Interviewer: The target is the FKBP-type PPIase domain of Roseobacter denitrificans trigger factor: GDQIVMDFLGKVDGEAFDGGAAEDYPLVLGSNSFIPGFEEQLVGVKAGEEKAVTVTFPENYQAENLAGKEAVFECTVKEVKKPVPA

The starting nanobody, numbered sequentially like the target, is: QVQLVESGGGLVQAGDSLRLSCAASGRTDEIQDVAWFRQAPGKEREFVAAIDWIRGLPYYADSVRGRFTISKDNAKNTVNLRMNSLKSEDTAIYYCAASRRFIFGGSFREEDFDYWGQGTQVTVSS

Backbone model:
Amino acid sequence: GDQIVMDFLGKVDGEAFDGGAAEDYPLVLGSNSFIPGFEEQLVGVKAGEEKAVTVTFPENYQAENLAGKEAVFECTVKEVKKPVPA
Amino acid sequence: QVQLVESGGGLVQAGDSLRLSCAASGRTDEIQDVAWFRQAPGKEREFVAAIDWIRGLPYYADSVRGRFTISKDNAKNTVNLRMNSLKSEDTAIYYCAASRRFIFGGSFREEDFDYWGQGTQVTVSS
């Protein structure tokens, strides 16, 4: 998939949590590197688009304050790039 | 498909500093987080420090915060652990590990890591 470059700010119960925010983060859609359900909500996004991505952390997630909780990530898409061959 | 090789372990005295290196090769584009774990004799492997591969954001276990510094050398695809003010309780085999998943929340468990090095011994004598 495409690589997007985005800012994101994750919130649980309306409050940001540590390690849940980034600026200019490159994410390859389809890499399965983020929480299940995250990446598919960003398929088709365009540069400049703001998107609220809602996911539920797995019940067995390593961070107890996040495990089983619904989070909303406020994403701002800055770039969308086609895959670059190695 | 990711290979990790640790180096830099050894025997030092309490209060000394030591620098561990973890060289990554192979499909390093798959890496999201790199961490150091350690295992003391007779104990379970425990988290020491982690660094986000892309952002360079470091995380530390409470027992090492303020004494250890984790960093990434992008030119060499290495992650370094600078250990200052070493104590006898820091004696352990130190393992480098890499995850293909972004780990939120700053909590790192060994089962969340996909690739492991063979470990390097650190021994701190008093």

Designer: Every structure and binding effect here comes from computation rather than measurement.

Interviewer: Take nanobody mutations R to E at position 55 and F to G at 104. R55 touches target A21, A22 and Y25, while F104 sits in a largely aromatic target pocket including F8, F17, F34 and Y61.

Designer: Predicted affinity decreases sharply, with no reliable pose. Emptying the pocket probably hurts, though the charge reversal may contribute. The start remains the running best.

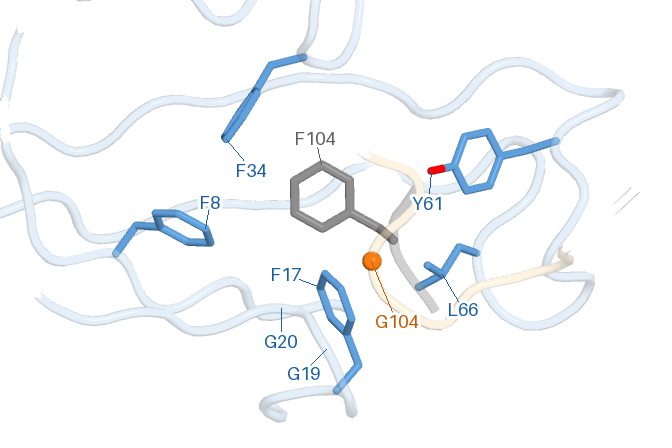
F to G at 104, overlaid on the earlier pose near target F8, F34 and Y61 (old side chain gray, new orange, target blue). These views use one predicted model apiece and draw its polar contacts as dashes; a bond that most other predictions lack is treated as absent in the text.

Interviewer: What about F to Y at position 104, in that pocket, with G to I at 105, which grazes target D18, A63 and L66?

Designer: Predicted affinity decreases, and the placement is uncertain. A buried hydroxyl or crowding at 105 could be responsible.

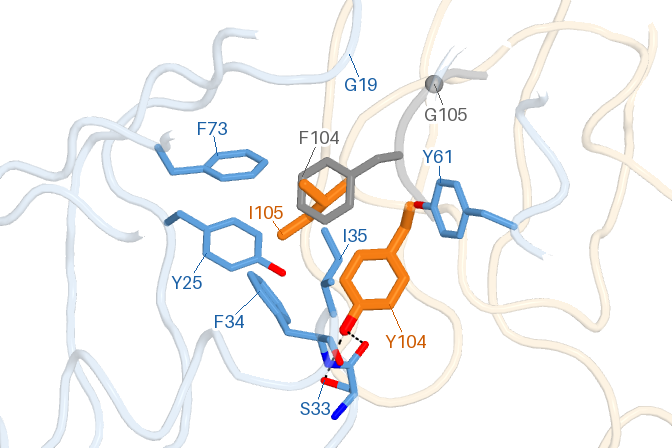
F to Y at 104 and G to I at 105, with target F34 and Y61.

Interviewer: And F to I at pocket position 104, with S to M at 107, which rests against target Q62 and A63?

Designer: This variant also decreases predicted affinity, leaving its contacts unresolved. Isoleucine may fill the pocket less well than a ring, but methionine could share the blame.

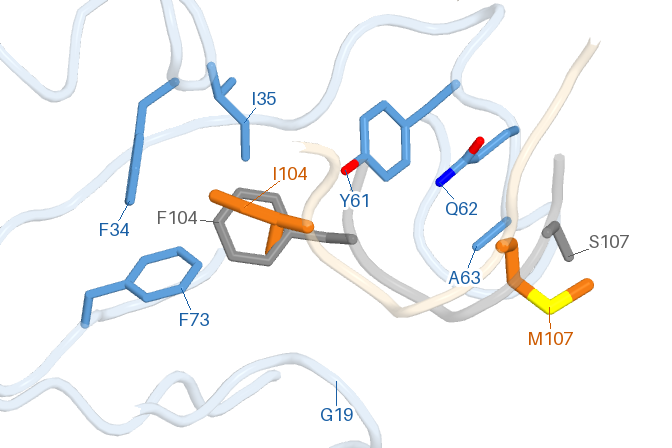
F to I at 104 and S to M at 107, with target Y61, Q62 and A63.

Interviewer: Consider R to K at position 55 alone. This CDR2 arginine hydrogen-bonds to target A21's backbone.

Designer: Predicted affinity holds about level, so arginine stays. Lysine bonds to the target backbone at E23 and D24 and still touches Y25, apparently an even trade.

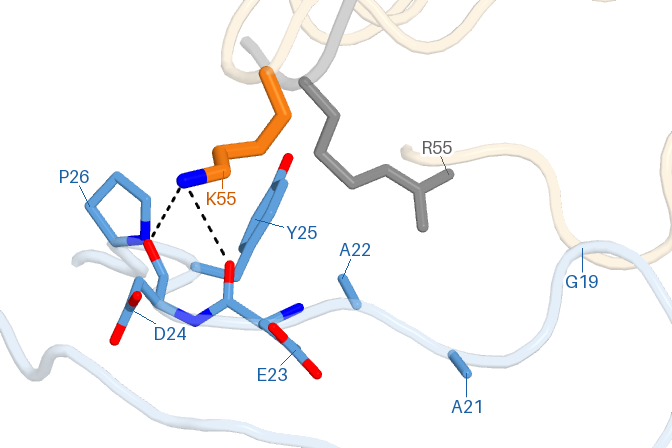
R to K at 55, with target A21, E23, D24 and Y25.

Interviewer: What of F to W at position 104? Besides occupying the pocket, this CDR3 residue hydrogen-bonds through its backbone to target Y61.

Designer: Predicted affinity increases, making this the running best. Tryptophan keeps the same neighbours and hydrogen bond, so its larger ring probably fills the hydrophobic space more completely.

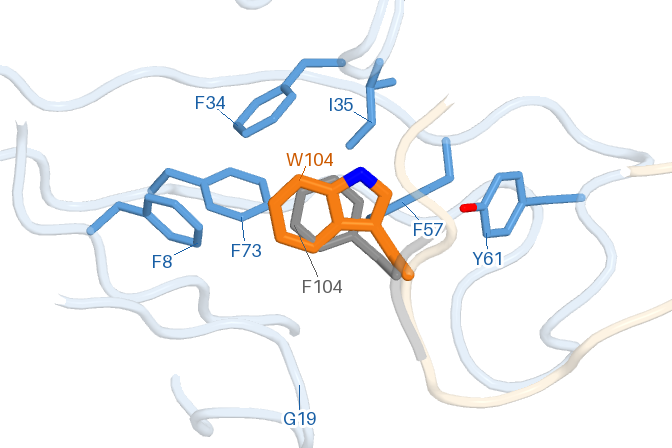
F to W at 104, with target F8, F34, F57 and Y61.

Interviewer: Next come I to S at position 103, S to G at 107 and R to K at 109. I103 skims target Y61 and Q62, S107 bonds to Q62's backbone, and R109 leans on Q62.

Designer: Predicted affinity decreases, and no dependable pose emerges. The mutations may loosen the hold around target Q62 or make CDR3 too flexible.

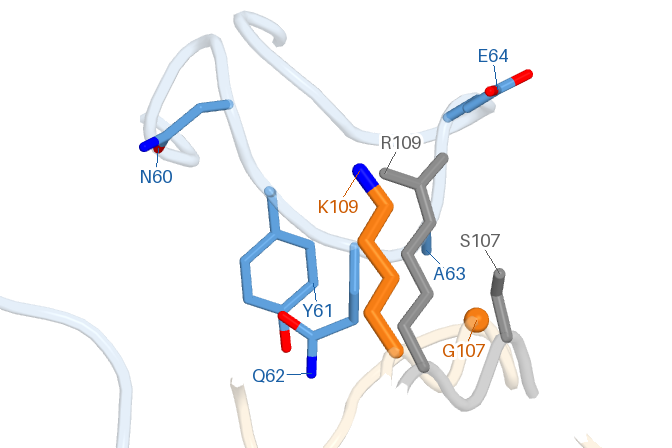
S to G at 107 and R to K at 109, with target Q62 and A63.

Interviewer: How about W to N at position 104, among the target's aromatic rings?

Designer: There is a large decrease in predicted affinity, without a trustworthy pose. Small, polar asparagine presumably leaves the pocket underfilled and is costly to pull out of water.

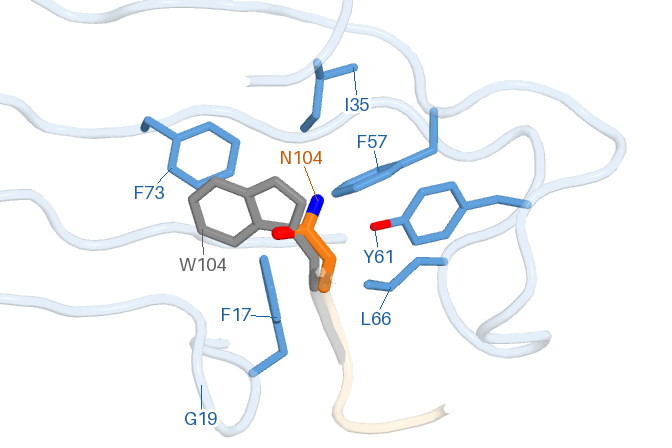
W to N at 104, overlaid on the earlier pose near target F17, F57 and F73.

Interviewer: Take F to V at position 102, S to T at 107 and D to N at 112. F102 touches target Y25 and F34 and pairs backbones with S33, while the other two hydrogen-bond to target Q62.

Designer: Together they increase predicted affinity and join the running best. V102 keeps the backbone pairing and target F34, T107 lies against target Q62 and A63, and N112 bonds to and touches Q62. Branched valine and threonine may steady the loop, but no single mutation can be credited.

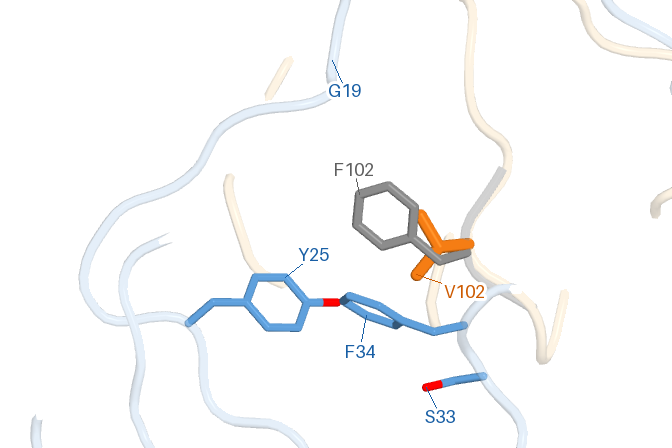
F to V at 102, with target Y25, S33 and F34.

Interviewer: And G to E at position 56, a CDR2 residue with no lasting target contact?

Designer: Predicted affinity is essentially unchanged, probably because glutamate finds no steady partner either. Glycine stays.

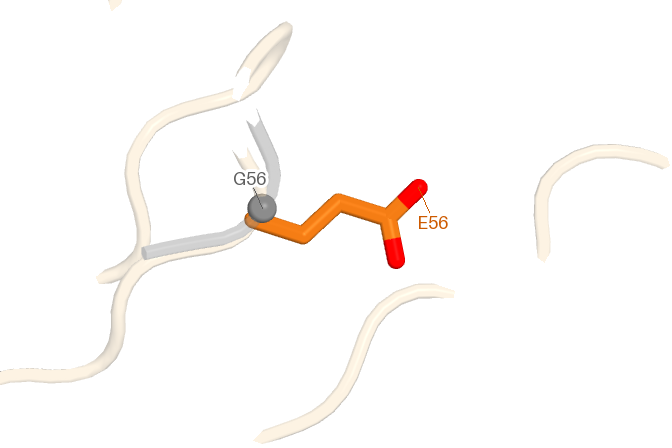
G to E at 56, with no target residue close enough to draw.

Interviewer: What about G to A at position 105, which brushes target D18, A63 and L66?

Designer: Predicted affinity decreases steeply, and the pose becomes uncertain. Those light contacts don't explain it. Perhaps a methyl group has no room, or the loop needs a backbone shape that favors glycine.

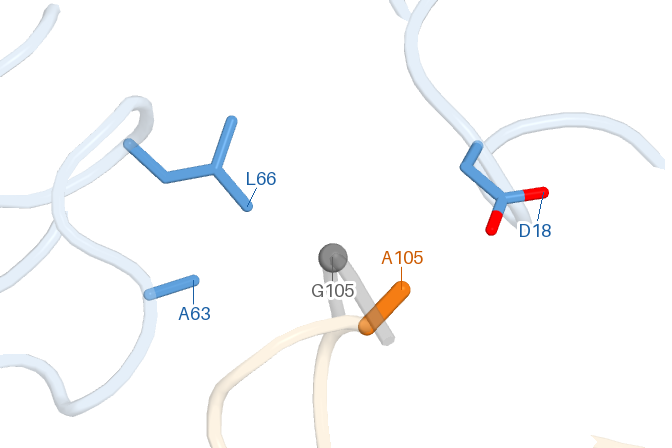
G to A at 105, overlaid on the earlier pose near target D18, A63 and L66.

Interviewer: Consider V to M at position 102, beside target S33 and F34, with N to D at 112, bonded to target Q62.

Designer: Predicted affinity hardly moves, so neither is kept. M102 adds contact with target Y25, and both positions retain their hydrogen bonds, which may matter more than side-chain identity.

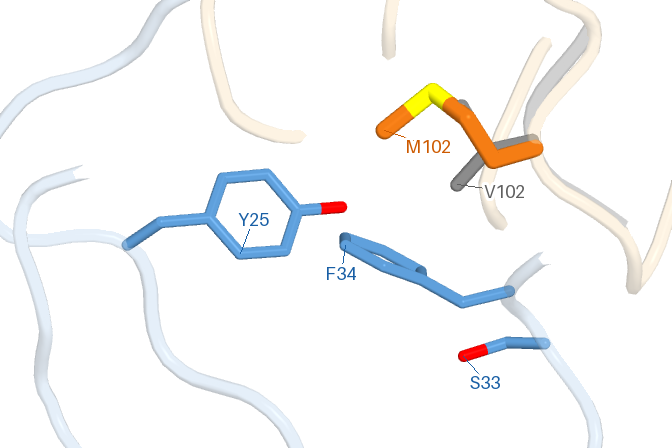
V to M at 102, with target Y25, S33 and F34.

Interviewer: And R to T at position 109, which lies against target Q62?

Designer: Predicted affinity is about the same, and arginine stays. Threonine scarcely reaches Q62, while binder T107 gains a backbone bond to it, possibly compensating.

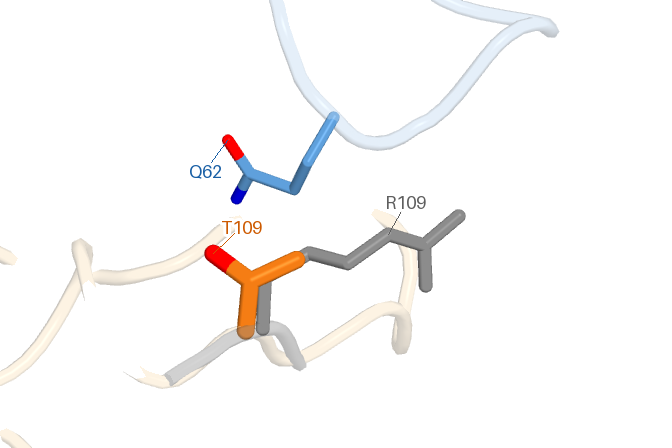
R to T at 109, with target Q62.

Interviewer: What of Q to Y at position 32 and I to W at 54? Q32, in CDR1, bonds to target Y25 and touches S33. I54, in CDR2, rests on target Y25 and P26.

Designer: Predicted affinity increases greatly, giving a new running best. Y32 contacts target Y25 and S33 and bonds to P26's backbone, while W54 covers target Y25 and P26. Binder D52 now bonds to target Y25, and binder R100's backbone to target S33. The two rings probably enclose this patch more snugly, though their shares can't be separated.

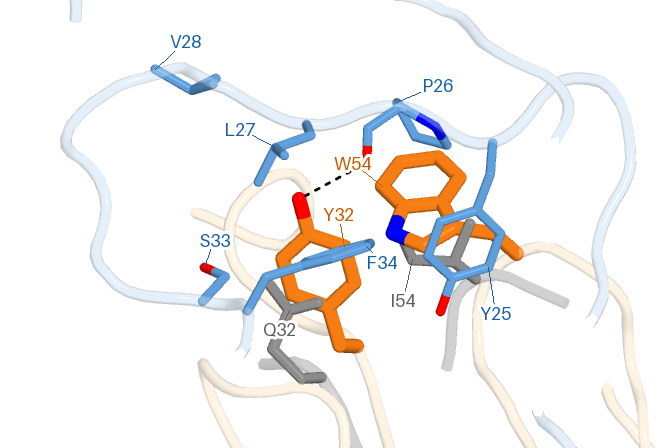
Q to Y at 32 and I to W at 54, with target Y25, P26 and S33.

Interviewer: Take W to Y at position 54, V to A at 102 and R to Y at 109. On the target, the first touches Y25 and P26, the second Y25, S33 and F34, and the third Q62.

Designer: The variant decreases predicted affinity greatly. Both tyrosines keep the old partners, but binder A102 and D52 no longer pack against target Y25, and binder W104 loses target F17. Smaller side chains at 54 and 102 may loosen the fit.

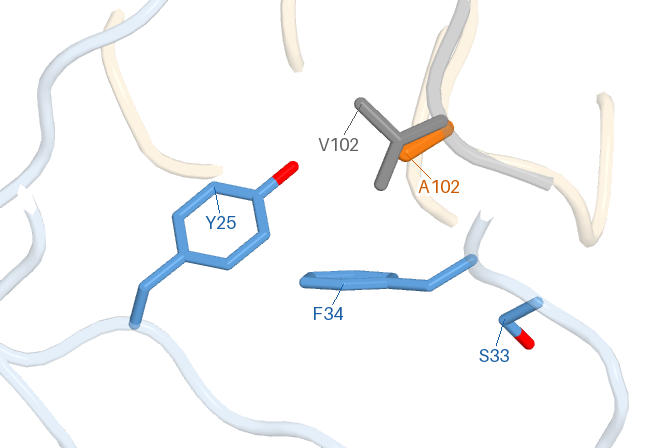
V to A at 102, with target Y25, S33 and F34.

Interviewer: How about Y to A at position 32, W to I at 54 and W to F at 104? The first two contact target Y25 and P26, and the third fills the pocket.

Designer: Predicted affinity decreases sharply. A32 loses steady contact, and the bonds from binder D52 and R100 disappear. I54 keeps its partners, and F104 stays in the pocket but misses target F8. Less buried surface at both patches is a plausible cause.

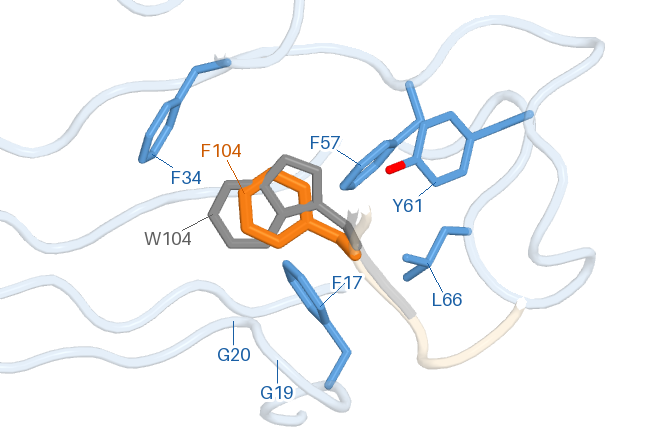
W to F at 104, with target F17, F34, F57 and Y61.

Interviewer: And R to L at position 55 with G to Y at 105? R55 bonds to the target backbone at G19 and A21, and G105 lightly meets target D18, A63 and L66.

Designer: A large decrease in predicted affinity follows, with no clear binding pose. Leucine's side chain cannot make those bonds, and tyrosine probably disturbs a position where even alanine fares badly.

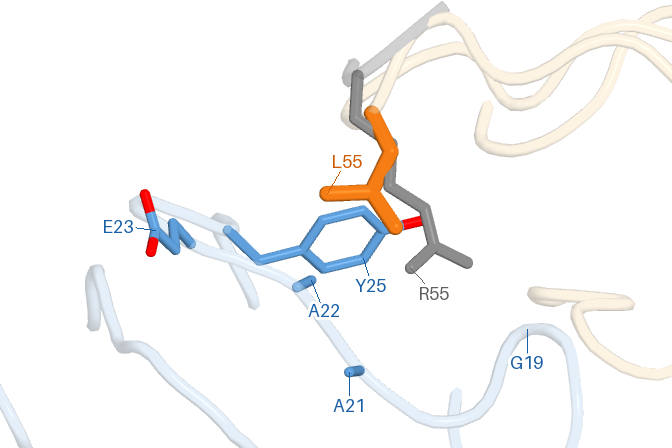
R to L at 55, overlaid on the earlier pose near target G19, A21 and Y25.

Interviewer: Which design is best overall?

Designer: The one carrying Y32, W54, V102, W104, T107 and N112, with predicted affinity far above the start and a confidently modelled interface: QVQLVESGGGLVQAGDSLRLSCAASGRTDEIYDVAWFRQAPGKEREFVAAIDWWRGLPYYADSVRGRFTISKDNAKNTVNLRMNSLKSEDTAIYYCAASRRVIWGGTFREENFDYWGQGTQVTVSS

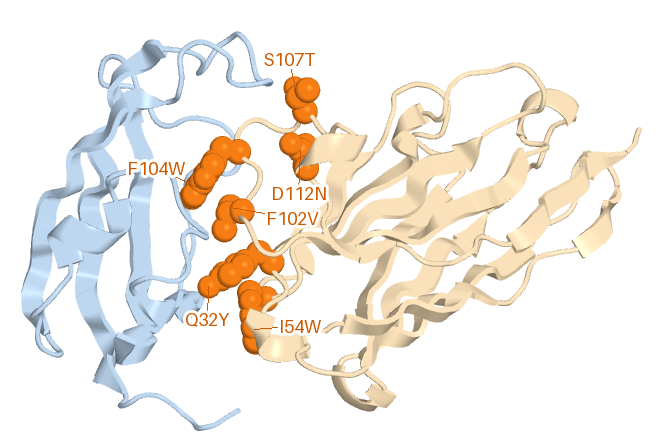
The final complex, target pale blue and binder pale orange, with side chains that differ from the start as orange spheres.

Interviewer: What does this target want from a binder?

Designer: The predictions favor large aromatic side chains at two patches: tryptophan at binder position 104 in the hydrophobic pocket, and tyrosine at 32 together with tryptophan at 54 around target Y25 and P26. In support, they favor arginine or lysine at 55 to reach the target's backbone, a hydrophobic residue such as valine or methionine at 102, and polar residues at 107 and 112 beside target Q62. Binder positions 56 and 109 appear more tolerant. They argue against small or polar residues at 104, thinning the packing around target Y25, and replacing the binder's glycine at 105.